The starting design was a nanobody (VHH) of 113 residues, directed against a bacterial protein containing a restriction system Mrr-like N-terminal domain. The sequence used may represent a single domain of that protein.

Target sequence: MMIPDFQSIMLPLLKISEDKKEHTLQEVRNSLADYFNLTKEEKSKLLSKSKQPVFNNRVGWARTYLKKAGLLEYTPKGHFRITERGLKVLQEKPSIINVKYLKQFPELLEFIKPTKKEKKIKDKGIELLLEEKTPEDLLEIG

Starting design: QVQLQESGGGLVQPGGSLRLSCAASGTLVFKLAAGWYRQAPGKERELVASILSSGSTNYAESVEGRFTISRDNVKNTLYLQMNSLKPEDTAMYYCRDIIPDSWGQGTQVTVSS

Co-folded model of the target and the binder:
């Protein structure tokens, strides 16, 4: 229970982006690992199937949800930066950003709306989905 | 929480240099990201430079190439080296720790001919 879930990662991740500059996933993973005081063992814990580190995967999902909610945007080469919407959210000084908080944004509702494929994913439960690679990882975002 | 104290401001001629320091005390200081911001009279506070715990830095376009942010992890001190100062750099300069969202009280920099 030492590795933070992706929902607890979203607010710190958005705050890193407040500088309005481009960031890479690897740089924010490193900073967030330090912030959460992850041990070497926790940083190296792997998902059973994909063999990706659990924490790195959860940071990836945190970015995916923030992007789908319109708080982050991708830049060329697969980097990302904060949007005006993301800045407004930070100005409101929320104590937490979780999926429930993000549901106020129509773009996230479109992401989580069931289609035939997405209904199958939703029926598996959100926890099971989060143990797989992100859509960006599967597409090799570049 | 985190306590931040800036120093090193002052009056300097155009083209001069200053080095700002931000001493931090408390637990978990500068663990995620830290930065320098400034606010000129009648203007909004703006980011000048930031540094992530990973070491990555970012700068406002107006100061890039002239200012350098750095951090001493042993002393828990954040620095801003300001070279080639211009009158437009005149402002109150603030140190910030992003989480917890903590600000220093500021140090005045005045660049005047």
């Amino acid at each position: 229970m030492m590795i933070p879930d992706f929902q607890s990662i979203m607010l710190p991740l958005l705050k890193i982006s407040e500088d309005k500059k481009e960031h890479t996933l690897q740089e924010v993973r490193n900073s967030l690992a330090d912030y959460f005081n992850l041990t070497k063992e926790e940083k190296s814990k792997l998902l059973s199937k994909s063999k990706q580190p659990v924490f790195n995967n959860r940071v990836g999902w945190a970015r995916t949800y923030l992007k789908k909610a319109g708080l982050l945007e991708y830049t060329p080469k697969g980097h990302f930066r904060i949007t005006e919407r993301g800045l407004k959210v930070l100005q409101e000084k929320p104590s937490i950003i979780n999926v429930k908080y993000l549901k106020q944004f129509p773009e996230l509702l479109e992401f989580i709306k069931p289609t035939k494929k997405e209904k199958k994913i939703k029926d598996k439960g959100i926890e099971l989905l989060l143990e797989e690679k992100t859509p960006e990882d599967l597409l090799e975002i570049g | 929480q985190v306590q931040l104290q800036e120093s090193g401001g002052g009056l300097v001629q155009p083209g001069g240099s200053l080095r700002l320091s931000c001493a931090a005390s408390g637990t978990l200081v500068f663990k995620l990201a830290a930065g320098w911001y400034r606010q000129a009279p009648g203007k909004e506070r703006e980011l000048v430079a930031s540094i992530l715990s990973s070491g990555s830095t970012n700068y406002a376009e107006s100061v890039e190439g002239r200012f350098t942010i750095s951090r001493d992890n042993v002393k828990n001190t954040l620095y801003l080296q300001m070279n080639s100062l211009k009158p437009e750099d005149t402002a109150m300069y603030y140190c910030r720790d992003i989480i917890p969202d903590s600000w220093g009280q500021g140090t005045q920099v005045t660049v005047s001919s």

Residues are numbered sequentially along each chain, without an antibody numbering scheme. All structures and binding effects described here were computed, and experiments would be needed to confirm them.

The nanobody sat against a helical face of the target and the adjoining loop. Its CDR1 residue L32 rested on target P12, I16, S31, L32 and Y35. From CDR3, I99 lay against target P12, K15 and Y35, I98 touched target K15 and hydrogen bonded to it through the backbone, and R96 formed a salt bridge with target E18. In CDR2, L52 covered target I16 and E27. Along the target's loop, binder S50 and N58 hydrogen bonded to D19, framework L47 leaned on the same aspartate, and the backbone of binder Y59 bonded to K21.

Each trial introduced one or more mutations into the parent, meaning the best design up to that point, and was compared with it.

## Trial 1: Position 56

Changing S to R at position 56 weakened predicted binding to the target. In the parent, this CDR2 serine only grazed target E27. An arginine could in principle pair with that glutamate, but the variant could not be placed on the target with confidence, so its contacts offered no explanation. A nearby opposite charge was evidently no guarantee of a gain, and the starting design remained the parent.

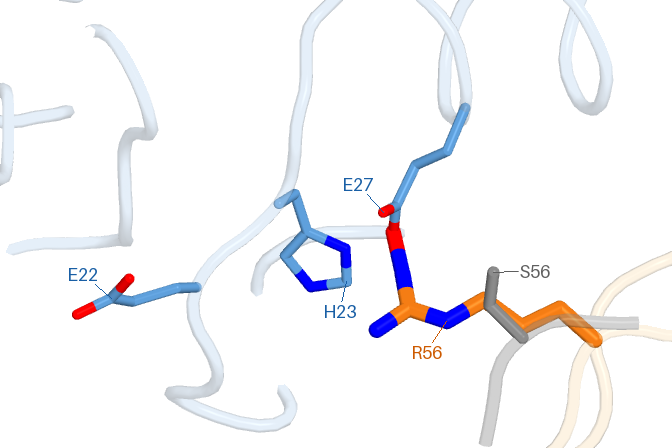
S to R at binder position 56 near target E22, H23 and E27, with the old side chain in gray, the new one in orange and target residues in blue. Dashes in these pictures mark polar contacts in a single prediction; the description keeps to bonds found in a majority of the models.

## Trial 2: Positions 31, 53 and 54

Together, K to R at position 31, S to Y at position 53 and S to G at position 54 probably left the binder holding the target far less tightly in the prediction. All three original residues made only light contact: K31 of CDR1 with target D34, Y35 and N37, S53 of CDR2 with target S31 and D34, and S54 with target S31.

No reliable binding arrangement emerged for the variant. The bulky tyrosine may have crowded the target helix, or the glycine may have loosened CDR2, but the loss could not be assigned to any one mutation. All three were discarded.

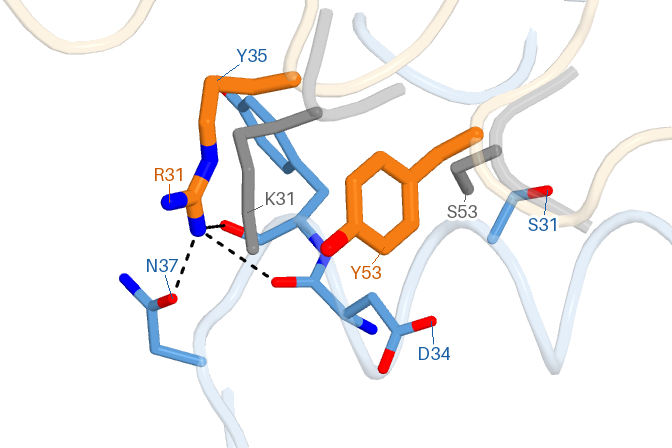
K to R at binder position 31 and S to Y at position 53, shown with target S31, D34, Y35 and N37.

## Trial 3: Position 32

Following the mutation of L to F at position 32, predicted binding was greatly reduced. The CDR1 leucine had occupied a largely nonpolar patch made of target P12, I16, S31, L32 and Y35. Phenylalanine is also hydrophobic, but its ring is larger and rigid. The variant's position on the target was uncertain, so a poor fit to this patch was only an inference. The leucine was kept.

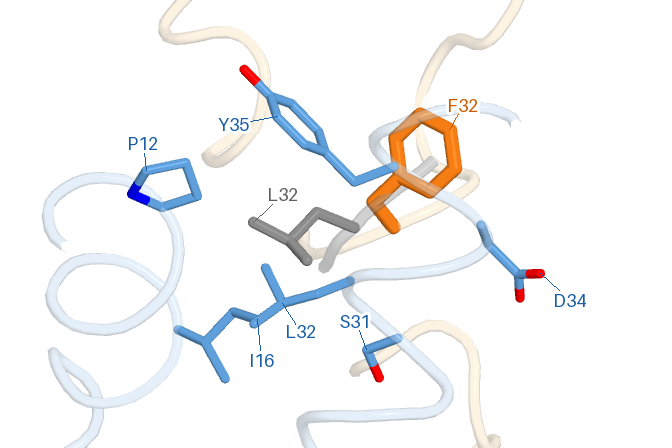
L to F at binder position 32, shown with target P12, I16, S31, L32, D34 and Y35.

## Trial 4: Position 32

Introduced into the binder, L to I at position 32 gave a predicted affinity that was severely compromised. Again, no dependable model of the complex was obtained. Isoleucine has the same volume as leucine but branches closer to the backbone, which changes both its reach and its preferred conformations. Taken with the phenylalanine result, this suggested that the patch around target I16 and Y35 was sensitive to shape, and that hydrophobicity alone was insufficient. The parent was unchanged.

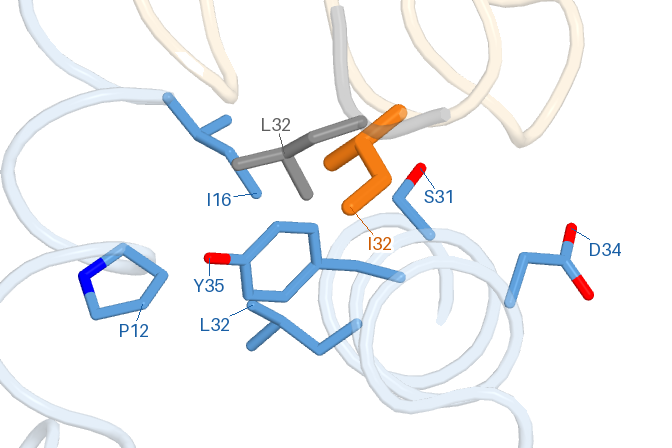
L to I at binder position 32, with the variant laid onto the parent's pose beside target P12, I16, S31, L32, D34 and Y35.

## Trial 5: Positions 54, 56 and 58

A variant carrying S to A at position 54, S to T at position 56 and N to L at position 58 was built from the parent. Toward the target, it was predicted to be the weaker binder. The two CDR2 serines had merely brushed target S31 and E27, whereas N58 had hydrogen bonded to target D19 and rested against K21.

A leucine side chain cannot make that hydrogen bond and is an unpromising neighbor for a charged loop. This may have contributed, but the variant's placement was unreliable and the mutations were not separated. None was carried forward.

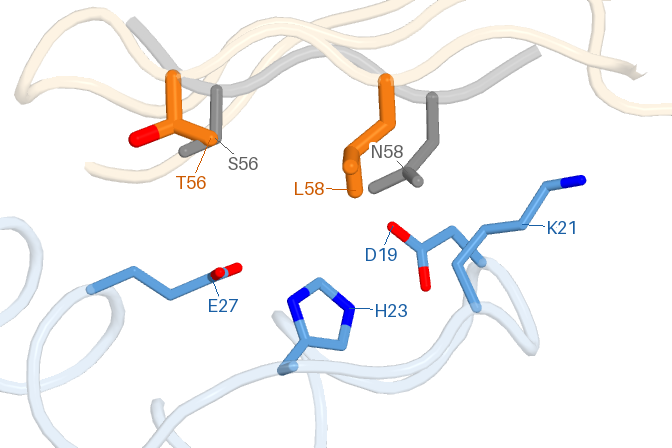
N to L at binder position 58 and S to T at position 56, shown with target D19, K21, H23 and E27.

## Trial 6: Position 54

As for S to K at position 54, the binder ended up binding better in the prediction. Where the serine had scarcely reached target S31, the lysine lay along target N30, S31 and D34. Its long side chain probably helped by covering more of the helix and bringing a positive charge toward the aspartate.

Other contacts shifted too. Binder K31 gained a hydrogen bond to the backbone of target D34 and binder L52 settled against target S31, while binder N58 lost its hydrogen bond to target D19. The K54 variant became the parent.

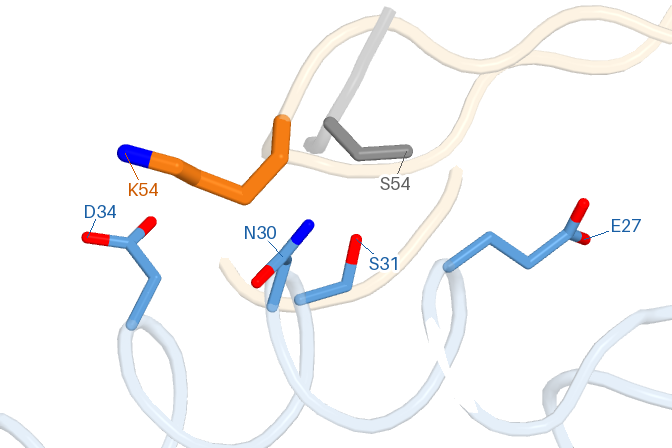
S to K at binder position 54, shown with target E27, N30, S31 and D34.

## Trial 7: Position 56

Changing S to R at position 56, this time alongside K54, sharply weakened predicted binding. The parent's serine still made only glancing contact with target E27, and the arginine variant again lacked a trustworthy position on the target. The contacts therefore left the loss unexplained, although K54 had clearly not been enough to make arginine useful here. The parent retained S56.

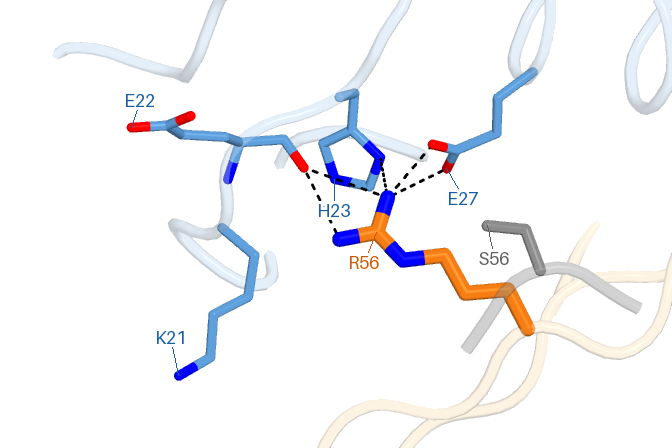
S to R at binder position 56, shown with target K21, E22, H23 and E27.

## Trial 8: Positions 29, 58 and 100

The combination of V to I at position 29, N to S at position 58 and P to G at position 100 probably left the binder gripping the target more tightly, as modelled. Residue 29, in CDR1, had no stable contact before or after. In CDR3, G100 just reached target Y35, whereas the proline had made no lasting contact. The clearest local change was in CDR2, where N58 had rested on target K21 and the shorter S58 instead lay against target D19 and hydrogen bonded to it.

Elsewhere, framework Y37 of the binder gained a hydrogen bond and close contact with target E18, and binder S53 bonded to target D34. Binder K31 lost its bond to the backbone of target D34 and its contact with Y35, and binder L32 drew away from target P12. These changes suggested a modest reseating of the nanobody, for which no single mutation could be credited. All three were carried into the new parent.

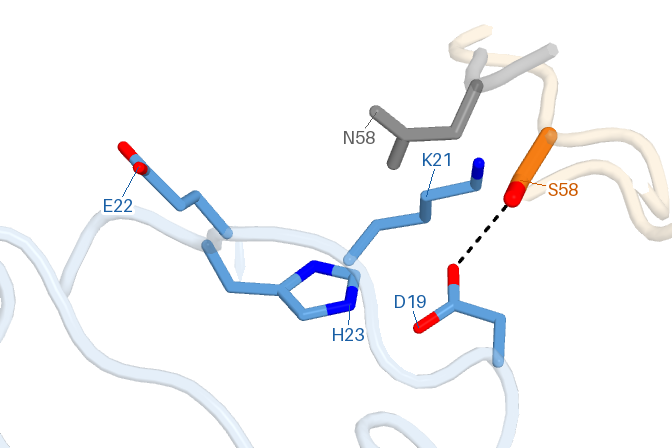
N to S at binder position 58, shown with target D19, K21, E22 and H23.

## Trial 9: Position 99

Following the mutation of I to A at position 99, computed binding was markedly reduced. In the parent, this CDR3 isoleucine lay against target P12, I16 and Y35, while its backbone hydrogen bonded to target K15. Alanine preserved that bond and the contact with Y35 but no longer reached P12 or I16.

Binder L32 took up contacts with those two residues, and binder K31 returned to target Y35. Meanwhile, binder S53 lost its hold on target D34, and binder Y37 no longer pressed against target E18. The rearrangement apparently could not compensate for the missing hydrophobic bulk, and I99 was kept.

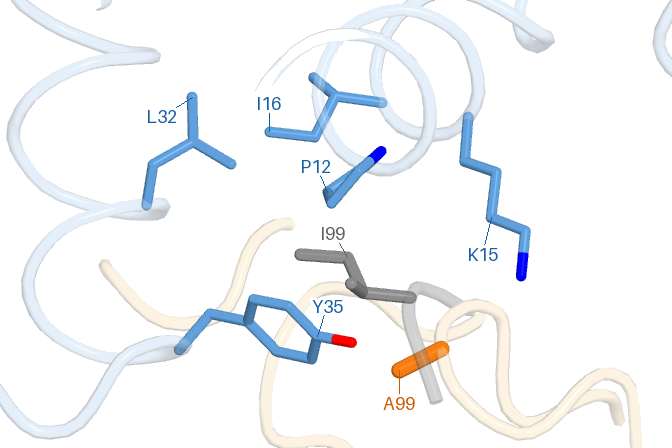
I to A at binder position 99, shown with target P12, K15, I16, L32 and Y35.

## Trial 10: Position 99

Introduced into the binder, I to L at position 99 gave a lower predicted affinity, though the loss was smaller than with alanine. Leucine still touched target P12, I16 and Y35 and also rested against K15, but the backbone hydrogen bond to K15 disappeared. Alanine had thus kept the bond without filling the site, and leucine had filled the site without keeping the bond. Isoleucine probably suited the position because it did both, and it stayed in the parent.

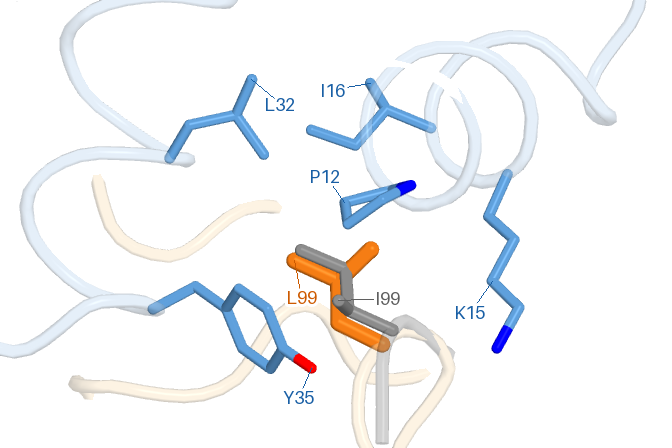
I to L at binder position 99, shown with target P12, K15, I16, L32 and Y35.

## Trial 11: Position 52

The variant with L to D at position 52 was built from the parent and was predicted to be much the weaker binder. The CDR2 leucine had covered target I16 and E27. Aspartate would offer little nonpolar surface to the isoleucine and would put a negative charge beside the glutamate. Both effects were plausible causes, although no credible model of the complex was available to confirm them. The mutation was dropped.

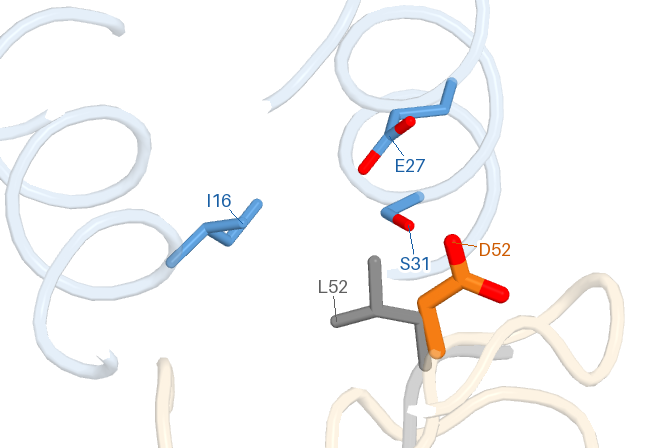
L to D at binder position 52, shown with target I16, E27 and S31.

## Trial 12: Position 98

As for I to E at position 98, the binder was predicted to end up binding far worse. The CDR3 isoleucine had rested against target K15, and a glutamate might have been expected to pair with that lysine. Instead, the variant found no well-defined position on the target. Much of a lysine side chain is hydrocarbon, so the nonpolar contact may have been worth more than an opposite charge, especially with the acidic target E18 nearby. I98 was retained.

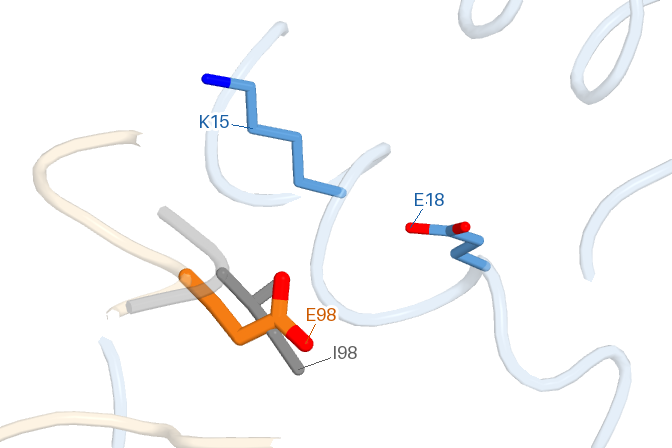
I to E at binder position 98, with the variant laid onto the parent's pose beside target K15 and E18.

## Trial 13: Position 99

Changing I to W at position 99 greatly weakened predicted binding. The parent's contacts with target P12, I16 and Y35 and its backbone bond to K15 gave way to a complex too uncertain to interpret. The broad tryptophan ring was probably too large for the site. A smaller residue, an isomer and a larger residue had now all fared worse than isoleucine, which remained in place.

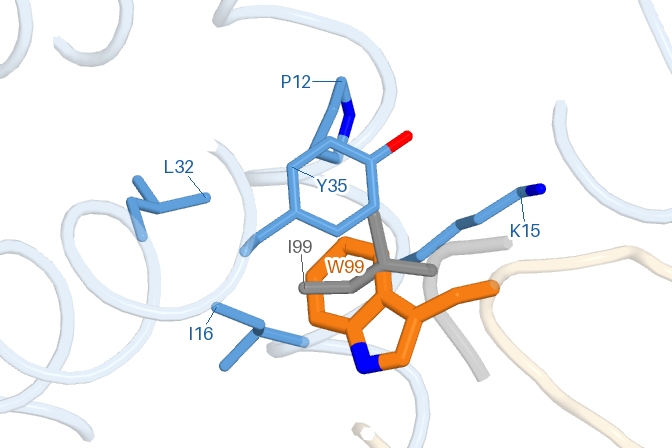
I to W at binder position 99, shown with target P12, K15, I16, L32 and Y35.

## Trial 14: Position 56

Made in the parent carrying I29, K54, S58 and G100, S to R at position 56 probably left the binder holding the target more tightly, according to the model. In this parent, S56 already hydrogen bonded to target E27. Arginine lay along that glutamate and formed a salt bridge with it, while also hydrogen bonding to target H23 and the backbone of target E22. Its length and multiple hydrogen bond donors let it engage both helix and loop.

The same mutation had lowered predicted binding in trials 1 and 7. The present parent differed from that of trial 7 only at positions 29, 58 and 100, so one or more of those changes presumably positioned CDR2 to accommodate the arginine. A mutation's value can therefore depend on the sequence around it. The R56 variant became the parent.

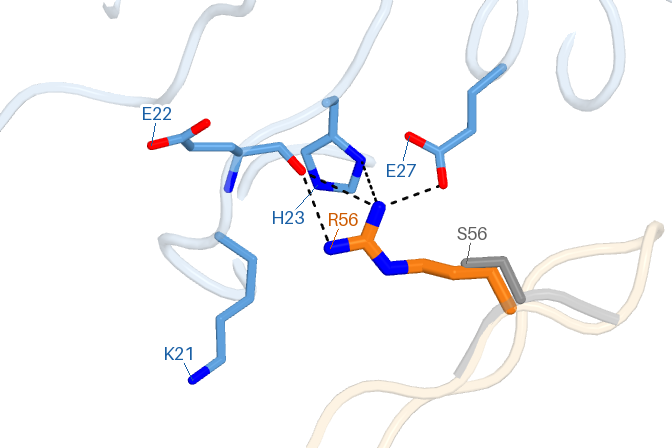
S to R at binder position 56, shown with target K21, E22, H23 and E27.

## Trial 15: Positions 52, 54 and 98

Following the mutations L to T at position 52, K to H at position 54 and I to K at position 98, predicted binding was greatly reduced. In the parent, L52 covered target I16 and E27, K54 touched target N30 and by now formed a salt bridge with D34, and I98 rested on target K15.

Threonine offered less nonpolar surface, histidine is shorter than lysine and usually uncharged, and K98 would face another lysine. Any of these could have contributed, but the variant could not be positioned reliably and their effects were not isolated. The parent was kept.

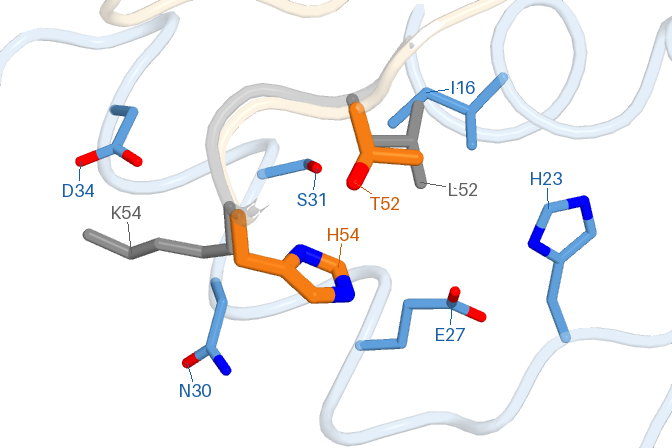
K to H at binder position 54 and L to T at position 52, with the variant laid onto the parent's pose beside target I16, H23, E27, N30, S31 and D34.

## The final design

The best design overall came from trial 14. It carried V to I at position 29, S to K at position 54, S to R at position 56, N to S at position 58 and P to G at position 100. It was predicted to bind far better than the starting design, and its interface was modelled with confidence.

Final design: QVQLQESGGGLVQPGGSLRLSCAASGTLIFKLAAGWYRQAPGKERELVASILSKGRTSYAESVEGRFTISRDNVKNTLYLQMNSLKPEDTAMYYCRDIIGDSWGQGTQVTVSS

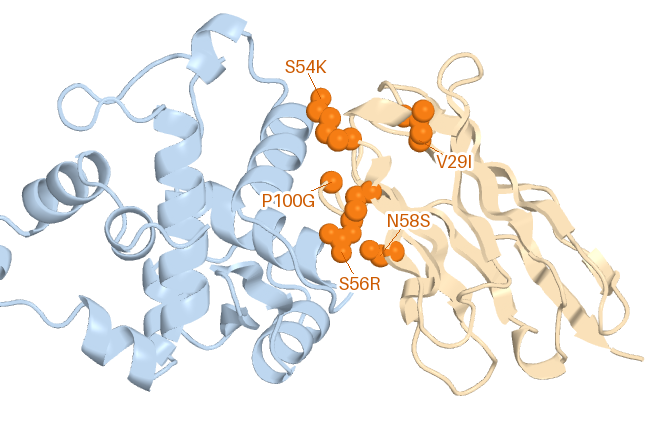
The whole final complex, with the target in pale blue, the binder in pale orange and the side chains that differ from the start as orange spheres.

The predictions favored closely fitted aliphatic side chains over the target's nonpolar surface. These were isoleucine at binder position 99 against target P12, I16 and Y35, with its backbone bonded to K15; isoleucine at 98 against target K15; and leucine at 52 over target I16 and E27. Leucine was also preferred at binder position 32 in the starting design, although it was not among the final design's main contacts.

Around this core, the predictions favored positive charges and hydrogen bond donors facing the target's acidic residues. Binder K54 and S53 met target D34, R56 met E27 and the adjoining loop, and S58 met D19, which framework L47 also touched. Binder R96 and Y37 engaged target E18, although R96 also lay near the like-charged K15, and binder K31 hydrogen bonded to target N37. Arginine at 56 was favored only once I29, S58 and G100 were present.

The predictions argued against aromatic bulk or altered branching at binder positions 32 and 99, against shrinking residue 99, and against acidic replacements at 52 and 98. They favored keeping the shape of the hydrophobic contacts while extending polar ones toward the surrounding carboxylates.